# Nanobody design review: a HicB family antitoxin

The target is a type II toxin-antitoxin system HicB family antitoxin from Cytophagales.

Target sequence, possibly a single domain: MEKPRLYKIIITRDPDEGFYVAEIPTLSPCITYGETLSEALKMAKEAIEGVIESRLENGYPIPDDNEMLQQQQTQFETIITIDRNSADYHSIAV

Starting nanobody, numbered sequentially like the target: QVQLVETGGGLVQPGGSLRLSCTASGFSIRFTAMTWYRQAPGKQRELVAVIDFNGERKNYTDSVRGRFTISRDNTKNMVYLQMNSLKPEDTAVYYCNVLGRNSWGQGTQVTVSS

In silico complex, binder last:
């Protein structure tokens, strides 16, 4: 039974264009984006799955962040966006 | 040695078309979002288009929407910009890049003039 693989995702919001860039350093180069945080995270998951599938097909090792994230204290800082019509709540790691 | 080399620029009349190519070497573009930027004389470099790693999502700056098409060929490690209905305002040096990367090649000059 395989253990789940954990990956740190770095999200950067572009101040000029307003989209969210998602980068997965452990699988570099692995970079995608979304017009919302939720979309960027969805696309990051799809990109990670693609990298994993490609590495399996080619017999390459698949690195992950399991050991680092399970052995280290993890701290989240988040910003909640509230507007009058509706709001999607998003987490932003710092 | 990450390298991105832009080609396909030139002089064209208004209403004409050009196809720019971007060849990546030293890395695979397969799982990265790719961009085209342009810089006109005396202006800041501006985003023109972005294409996600799987080619399914594309975004354009308003001034080129409907006229320009970004595409990619991951098997050739290449990105393209098809530019139709060109206007004098499109005159610039065009650069391709990995989204978020701040190192630039030489670019390719596009000049739209009567």
């Amino acid at each position: 039974m395989e253990k789940p693989r954990l990956y740190k995702i770095i999200i950067t919001r572009d101040p000029d264009e307003g989209f969210y860039v998602a980068e997965i350093p452990t699988l570099s180069p692995c970079i995608t984006y979304g017009e919302t945080l939720s979309e960027a995270l969805k696309m990051a998951k799809e990109a990670i799955e693609g990298v994993i599938e490609s590495r399996l097909e080619n017999g390459y090792p698949i690195p992950d962040d399991n050991e680092m994230l399970q052995q280290q204290q993890t701290q989240f800082e988040t910003i909640i966006t509230i507007d009058r019509n509706s709001a999607d709540y998003h987490s932003i790691a710092v | 040695q990450v390298q991105l080399v832009e080609t396909g620029g030139g002089l064209v009349q208004p209403g004409g078309s050009l196809r720019l190519s971007c060849t990546a070497s030293g890395f695979s573009i397969r799982f990265t979002a790719m961009t085209w930027y342009r810089q006109a004389p005396g202006k800041q470099r501006e985003l023109v288009a972005v294409i996600d790693f799987n080619g399914e999502r594309k975004n354009y700056t308003d001034s080129v929407r409907g006229r320009f098409t970004i595409s990619r060929d991951n098997t050739k490690n290449m990105v393209y910009l098809q530019m139709n209905s060109l206007k004098p305002e499109d005159t610039a040096v065009y650069y391709c890049n990995v989204l978020g990367r701040n190192s630039w090649g030489q670019g390719t000059q596009v000049t739209v003039s009567s």

Every structure and every effect on binding described here is a computer prediction, and none has been measured.

## 1. F to Y at position 53

F to Y at position 53 is a predicted impairment relative to the starting design, which remains the reference. The nanobody's F53, in CDR2, rests against T32 on a target strand and M43, E46 and A47 on a target helix. Tyrosine keeps E46 and A47 but loses T32 and M43. The added hydroxyl gains no hydrogen bond and may shift the ring away from its seat between strand and helix.

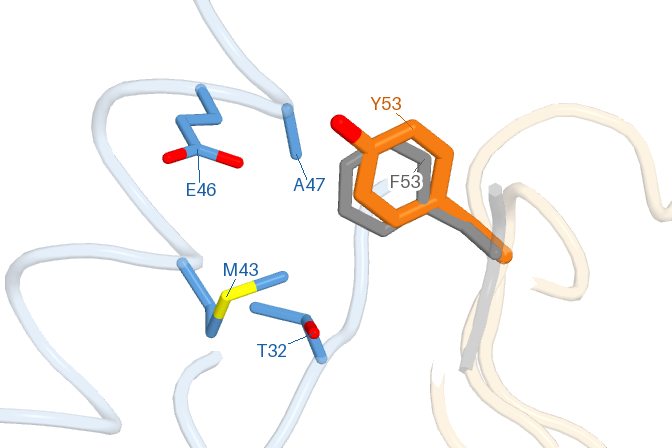
F to Y at position 53 beside target T32, M43, E46 and A47, with the old side chain gray, the new one orange and target residues blue. Each close-up shows one of several predicted models, with close polar atoms joined by dashes; the description keeps to bonds found in a majority of the models.

## 2. F to Y at position 31

F to Y at position 31 weakens predicted binding. In CDR1, F31 forms a backbone-to-backbone hydrogen bond with target I31 and lays its ring over G50, V51 and S54 of the target helix. Tyrosine preserves all of this and adds a hydrogen bond to the G50 backbone. Its neighbors suffer, however: nanobody R30 loses its hydrogen bond to target S54, and nanobody T32 leaves target P29. Accommodating the hydroxyl seems to cost the loop more than the new bond returns.

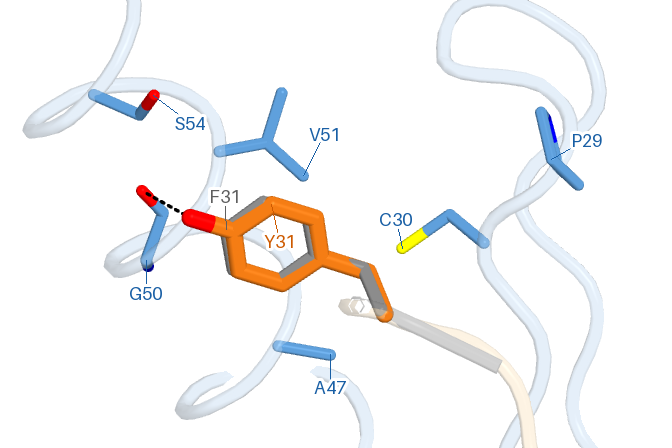
F to Y at position 31, with target P29, G50, V51 and S54.

## 3. F to P at position 31

F to P at position 31 is worth a look, because it is predicted to impair binding. The backbone bond to target I31 survives, but the small proline ring reaches only V51, leaving G50 and S54 uncovered. Farther away, nanobody N59 loses its hydrogen bonds to target Y33 and E35, along with its packing against Y33. Reduced coverage of the helix is a likely cause, perhaps compounded by a shift in how the nanobody sits.

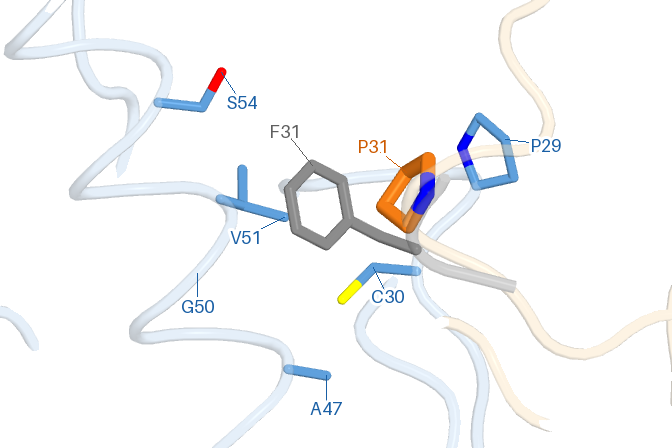
F to P at position 31, with target G50, V51 and S54.

## 4. F to S at position 53

F to S at position 53 is a large impairment in the prediction. The mutant has no reliable modelled placement on the target, so its contacts cannot be read. Serine is short and polar, and presumably cannot fill the space that phenylalanine occupies among target T32, M43, E46 and A47.

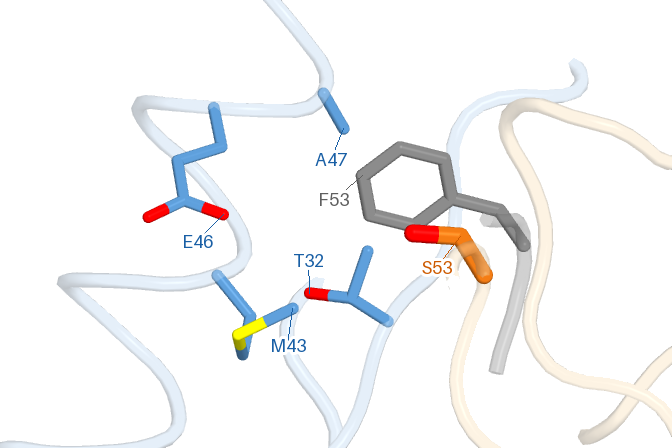
F to S at position 53, with target T32, M43, E46 and A47.

## 5. R to Y at position 57

R to Y at position 57 sharply weakens predicted binding. In the reference, this CDR2 arginine forms a salt bridge with target E39, hydrogen bonds to the backbone of target Y33, and lies against Y33 and M43. The mutant yields no trustworthy bound arrangement. Tyrosine lacks both the positive charge and the flexible reach of arginine, and either could matter beside this acidic residue.

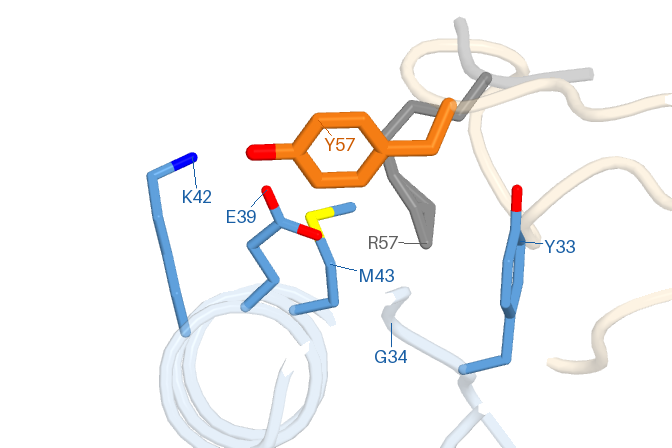
R to Y at position 57, with target Y33, E39 and M43.

## 6. D to G at position 52

D to G at position 52 merits attention, because it impairs modelled binding. D52, in CDR2, hydrogen bonds to target T32 and sits against target Y33. Glycine gives up that bond and only grazes Y33. Nanobody R57 and N59 also lose their hydrogen bonds to Y33, and N59 no longer packs against it. The aspartate may therefore both grip the target strand and help position its own neighbors.

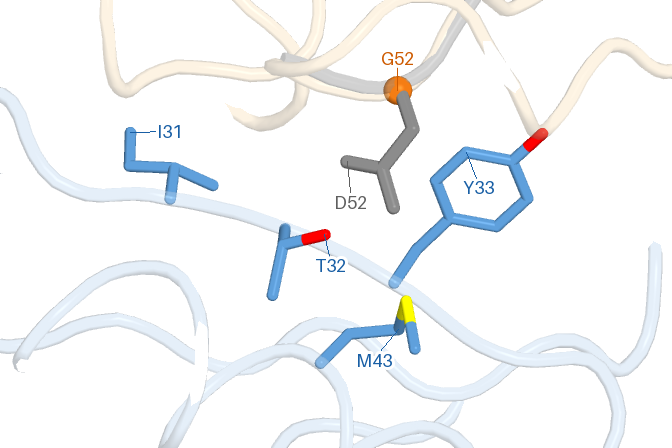
D to G at position 52, with target T32 and Y33.

## 7. F to W at position 53

F to W at position 53 is a probable impairment, according to the prediction. Like tyrosine, tryptophan retains target E46 and A47 while losing T32 and M43. The same loss with both larger aromatics suggests a site of limited room, where extra bulk keeps the ring from settling against the strand.

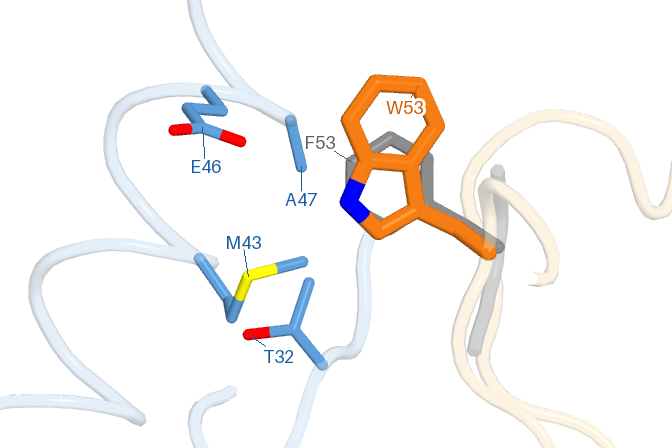
F to W at position 53, with target T32, M43, E46 and A47.

## 8. F to L at position 31

F to L at position 31 is expected to weaken binding greatly. Where phenylalanine covers target G50, V51 and S54, the leucine mutant cannot be placed with confidence. Hydrophobicity alone appears insufficient. A glycine leaves a flat patch on a helix, which probably suits an aromatic face better than a branched side chain.

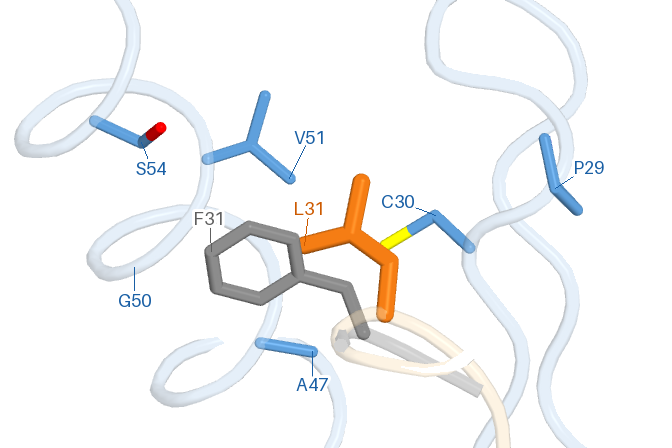
F to L at position 31, with target G50, V51 and S54.

## 9. D to H at position 52

D to H at position 52 is worth examining, because it lowers predicted binding. Histidine trades the hydrogen bond to target T32 for one to the backbone of target Y33, and packs against Y33 and M43. Meanwhile, nanobody F53 loses M43 and R57 loses its bond to the Y33 backbone, although nanobody T32 gains contact with target I31. The larger side chain seems to take over its neighbors' partners. Both substitutions at this position sacrifice the bond to target T32, which may be their shared weakness.

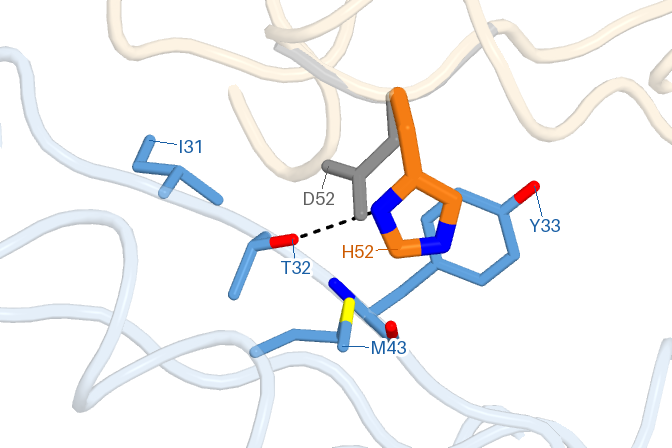
D to H at position 52, with target T32, Y33 and M43.

## 10. T to V at position 32

T to V at position 32 is a predicted improvement, and this mutant becomes the reference. The CDR1 threonine packs only against target P29, whereas valine also reaches C30 and I31. Valine has nearly the same shape, with a methyl in place of the hydroxyl, so it plausibly suits this nonpolar stretch better. Elsewhere, target F19 gains contact with nanobody V50 and N59 and loses it with L99, a rearrangement that may also contribute.

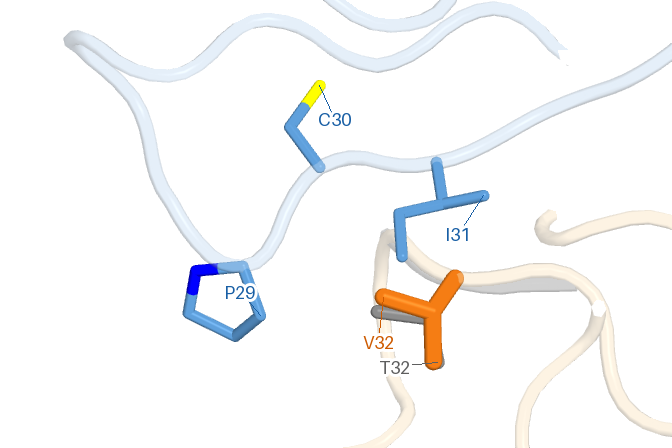
T to V at position 32, with target P29, C30 and I31.

## 11. F to L at position 53

F to L at position 53 strongly weakens computed binding relative to the new reference. Leucine holds on to target T32 and A47 but loses M43 and E46. The larger rings keep E46 and miss T32, so each of these replacements covers only part of the site. Phenylalanine appears to have the size and shape to span it.

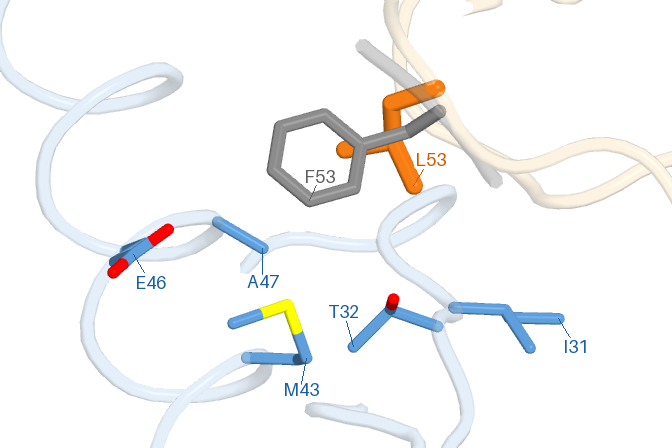
F to L at position 53, with target T32, M43, E46 and A47.

## 12. V to P at position 32

V to P at position 32 deserves a look, because it severely impairs predicted binding. Proline keeps target P29 but loses C30 and I31, and the adjacent nanobody F31 loses its backbone bond to target I31. Nanobody R57 also stops packing against target E39, and target F19 exchanges nanobody V50 for L99. Proline restricts the backbone, and here it probably bends CDR1 out of register with the target strand.

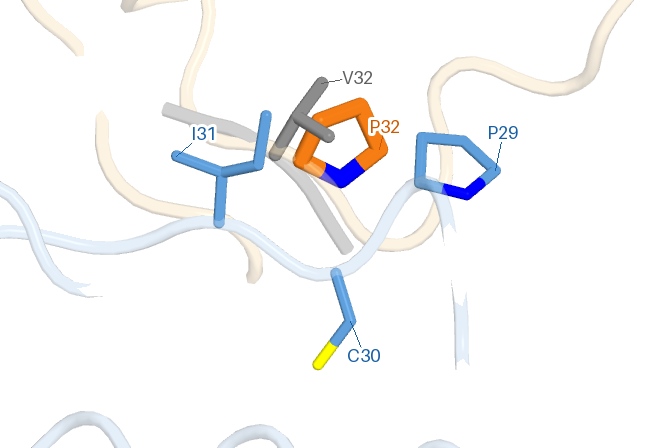
V to P at position 32, with target P29, C30 and I31.

## 13. R to Q at position 30

R to Q at position 30 is a probable improvement in the model, and it joins V32 in the reference. This CDR1 arginine hydrogen bonds to target S54 in the starting design but only brushes it in the V32 mutant. Glutamine makes similarly faint contact. The substitution removes a positive charge and shortens the side chain, but the contacts do not explain the gain.

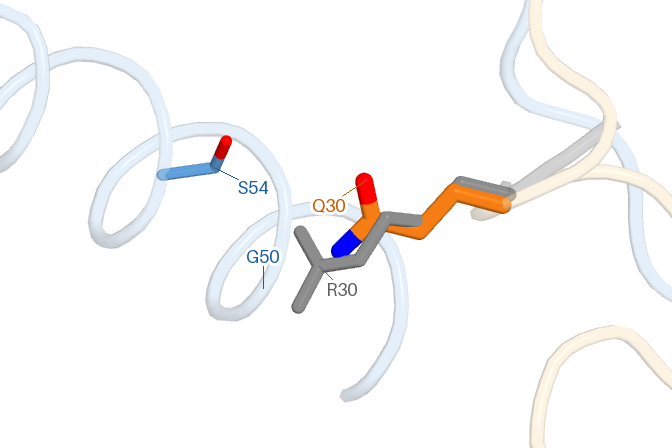
R to Q at position 30, with target G50 and S54.

## 14. F to K at position 53

F to K at position 53 weakens predicted binding by a wide margin, and no dependable complex emerges. Although target E46 could in principle pair with lysine, phenylalanine meets it through packing, together with T32, M43 and A47. A flexible, charged chain is probably a poor replacement for a flat ring in this largely nonpolar setting.

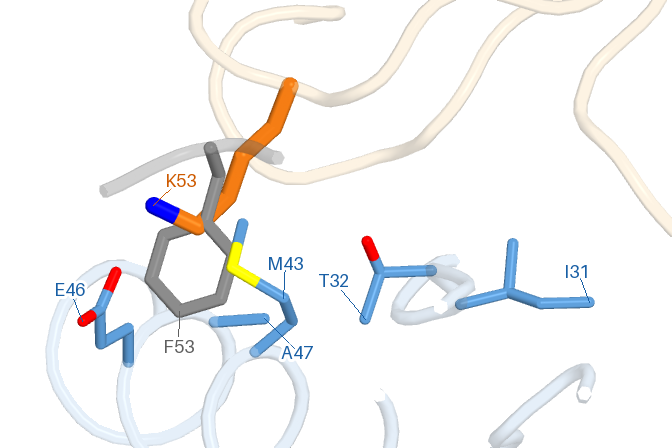
F to K at position 53, with target T32, M43, E46 and A47.

## 15. A to M at position 33

A to M at position 33 is worth a look, because it is expected to impair binding. A33, in CDR1, forms a backbone hydrogen bond with target I31 and packs against target Y33. Methionine keeps both and adds packing against target I31 and T32, while nanobody R57 gains target M43 and V98 gains target I31. However, nanobody V32 loses target C30, and L99 in CDR3 loses target Y33. The longer side chain may crowd a closely fitted region, so added contact need not mean a better fit.

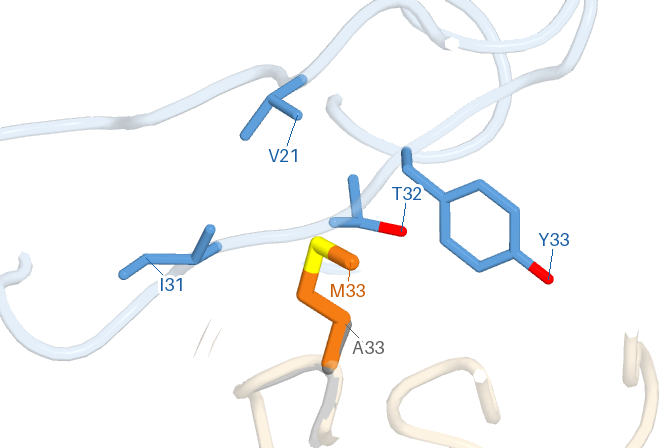
A to M at position 33, with target I31, T32 and Y33.

## 16. F to V at position 31

F to V at position 31 is a large predicted impairment. Valine retains the backbone bond to target I31 but, like proline, touches only V51 on the helix, missing G50 and S54. Together with the leucine mutant, this suggests that the position needs the breadth of an aromatic ring as well as backbone pairing.

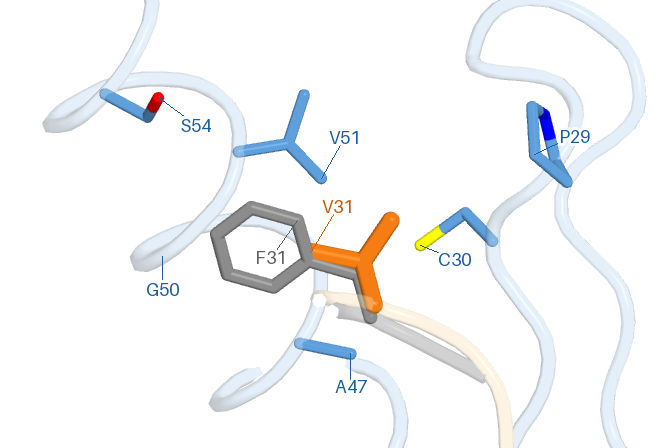
F to V at position 31, with target G50, V51 and S54.

## 17. E to G at position 56

E to G at position 56 leaves predicted binding essentially unchanged, and the reference keeps E56. Neither side of the substitution makes a lasting contact with the target from this CDR2 position. Nanobody R57 gains a salt bridge with target E35, possibly because its acidic neighbor is gone, but this brings no clear benefit.

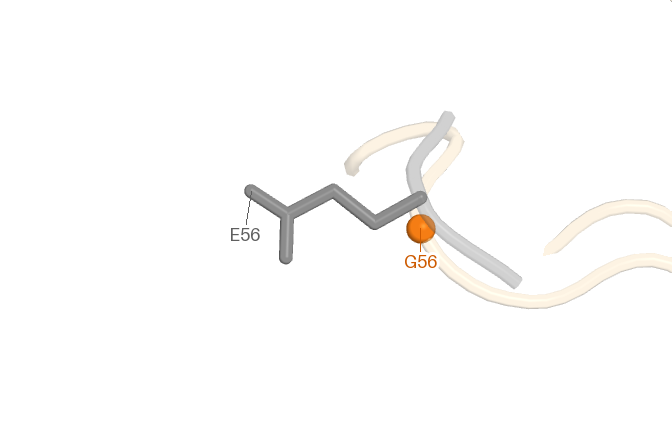
E to G at position 56, with no target residue near enough to be drawn.

## The final design

The best design carries T to V at position 32 and R to Q at position 30. It is predicted to bind far better than the starting nanobody, with moderate confidence in the modelled interface.

Final sequence: QVQLVETGGGLVQPGGSLRLSCTASGFSIQFVAMTWYRQAPGKQRELVAVIDFNGERKNYTDSVRGRFTISRDNTKNMVYLQMNSLKPEDTAVYYCNVLGRNSWGQGTQVTVSS

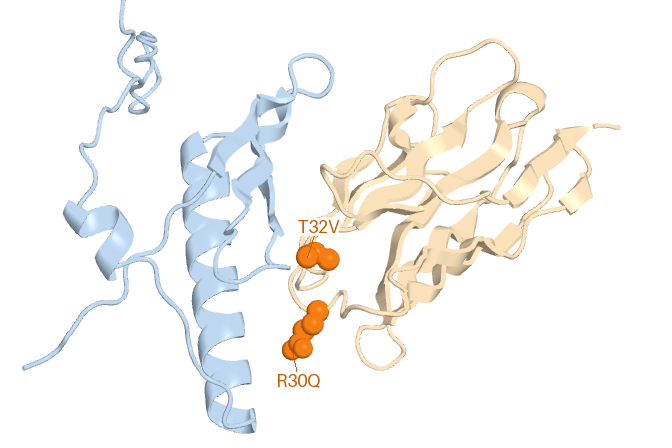
The final complex, with the target pale blue, the nanobody pale orange and the side chains that differ from the start shown as orange spheres.

## What this target wants

The predictions favor a binder that pairs with the target strand at I31, through the backbone of nanobody positions 31 and 33, and sets aromatic rings against the adjoining helix. Phenylalanine is preferred at position 31, over target G50, V51 and S54, and at position 53, among target T32, M43, E46 and A47. Every replacement tried at either position fares worse.

Within CDR1, the predictions also favor a compact, nonpolar valine at 32, against target P29, C30 and I31, and a small alanine at 33. Glutamine is preferred to arginine at 30, for reasons that remain unclear. In CDR2, they favor aspartate at 52 to hydrogen bond with target T32, and arginine at 57 to pair with target E39. Position 56 tolerates glycine.

Other nanobody residues support the final interface but are untested by substitution. L47 meets target E17, V50 and N59 meet F19, N59 hydrogen bonds to Y33 and E35, L99 lies against V21 and Y33, and R101 forms a salt bridge with E23.

The predictions argue against proline at 31 or 32, extra bulk at 33, 52 or 53, and removing the side chain at 52 or the arginine at 57. They also disfavor aliphatic substitutes for either phenylalanine, polar or charged residues at 53, and new contacts won by displacing those of neighboring residues.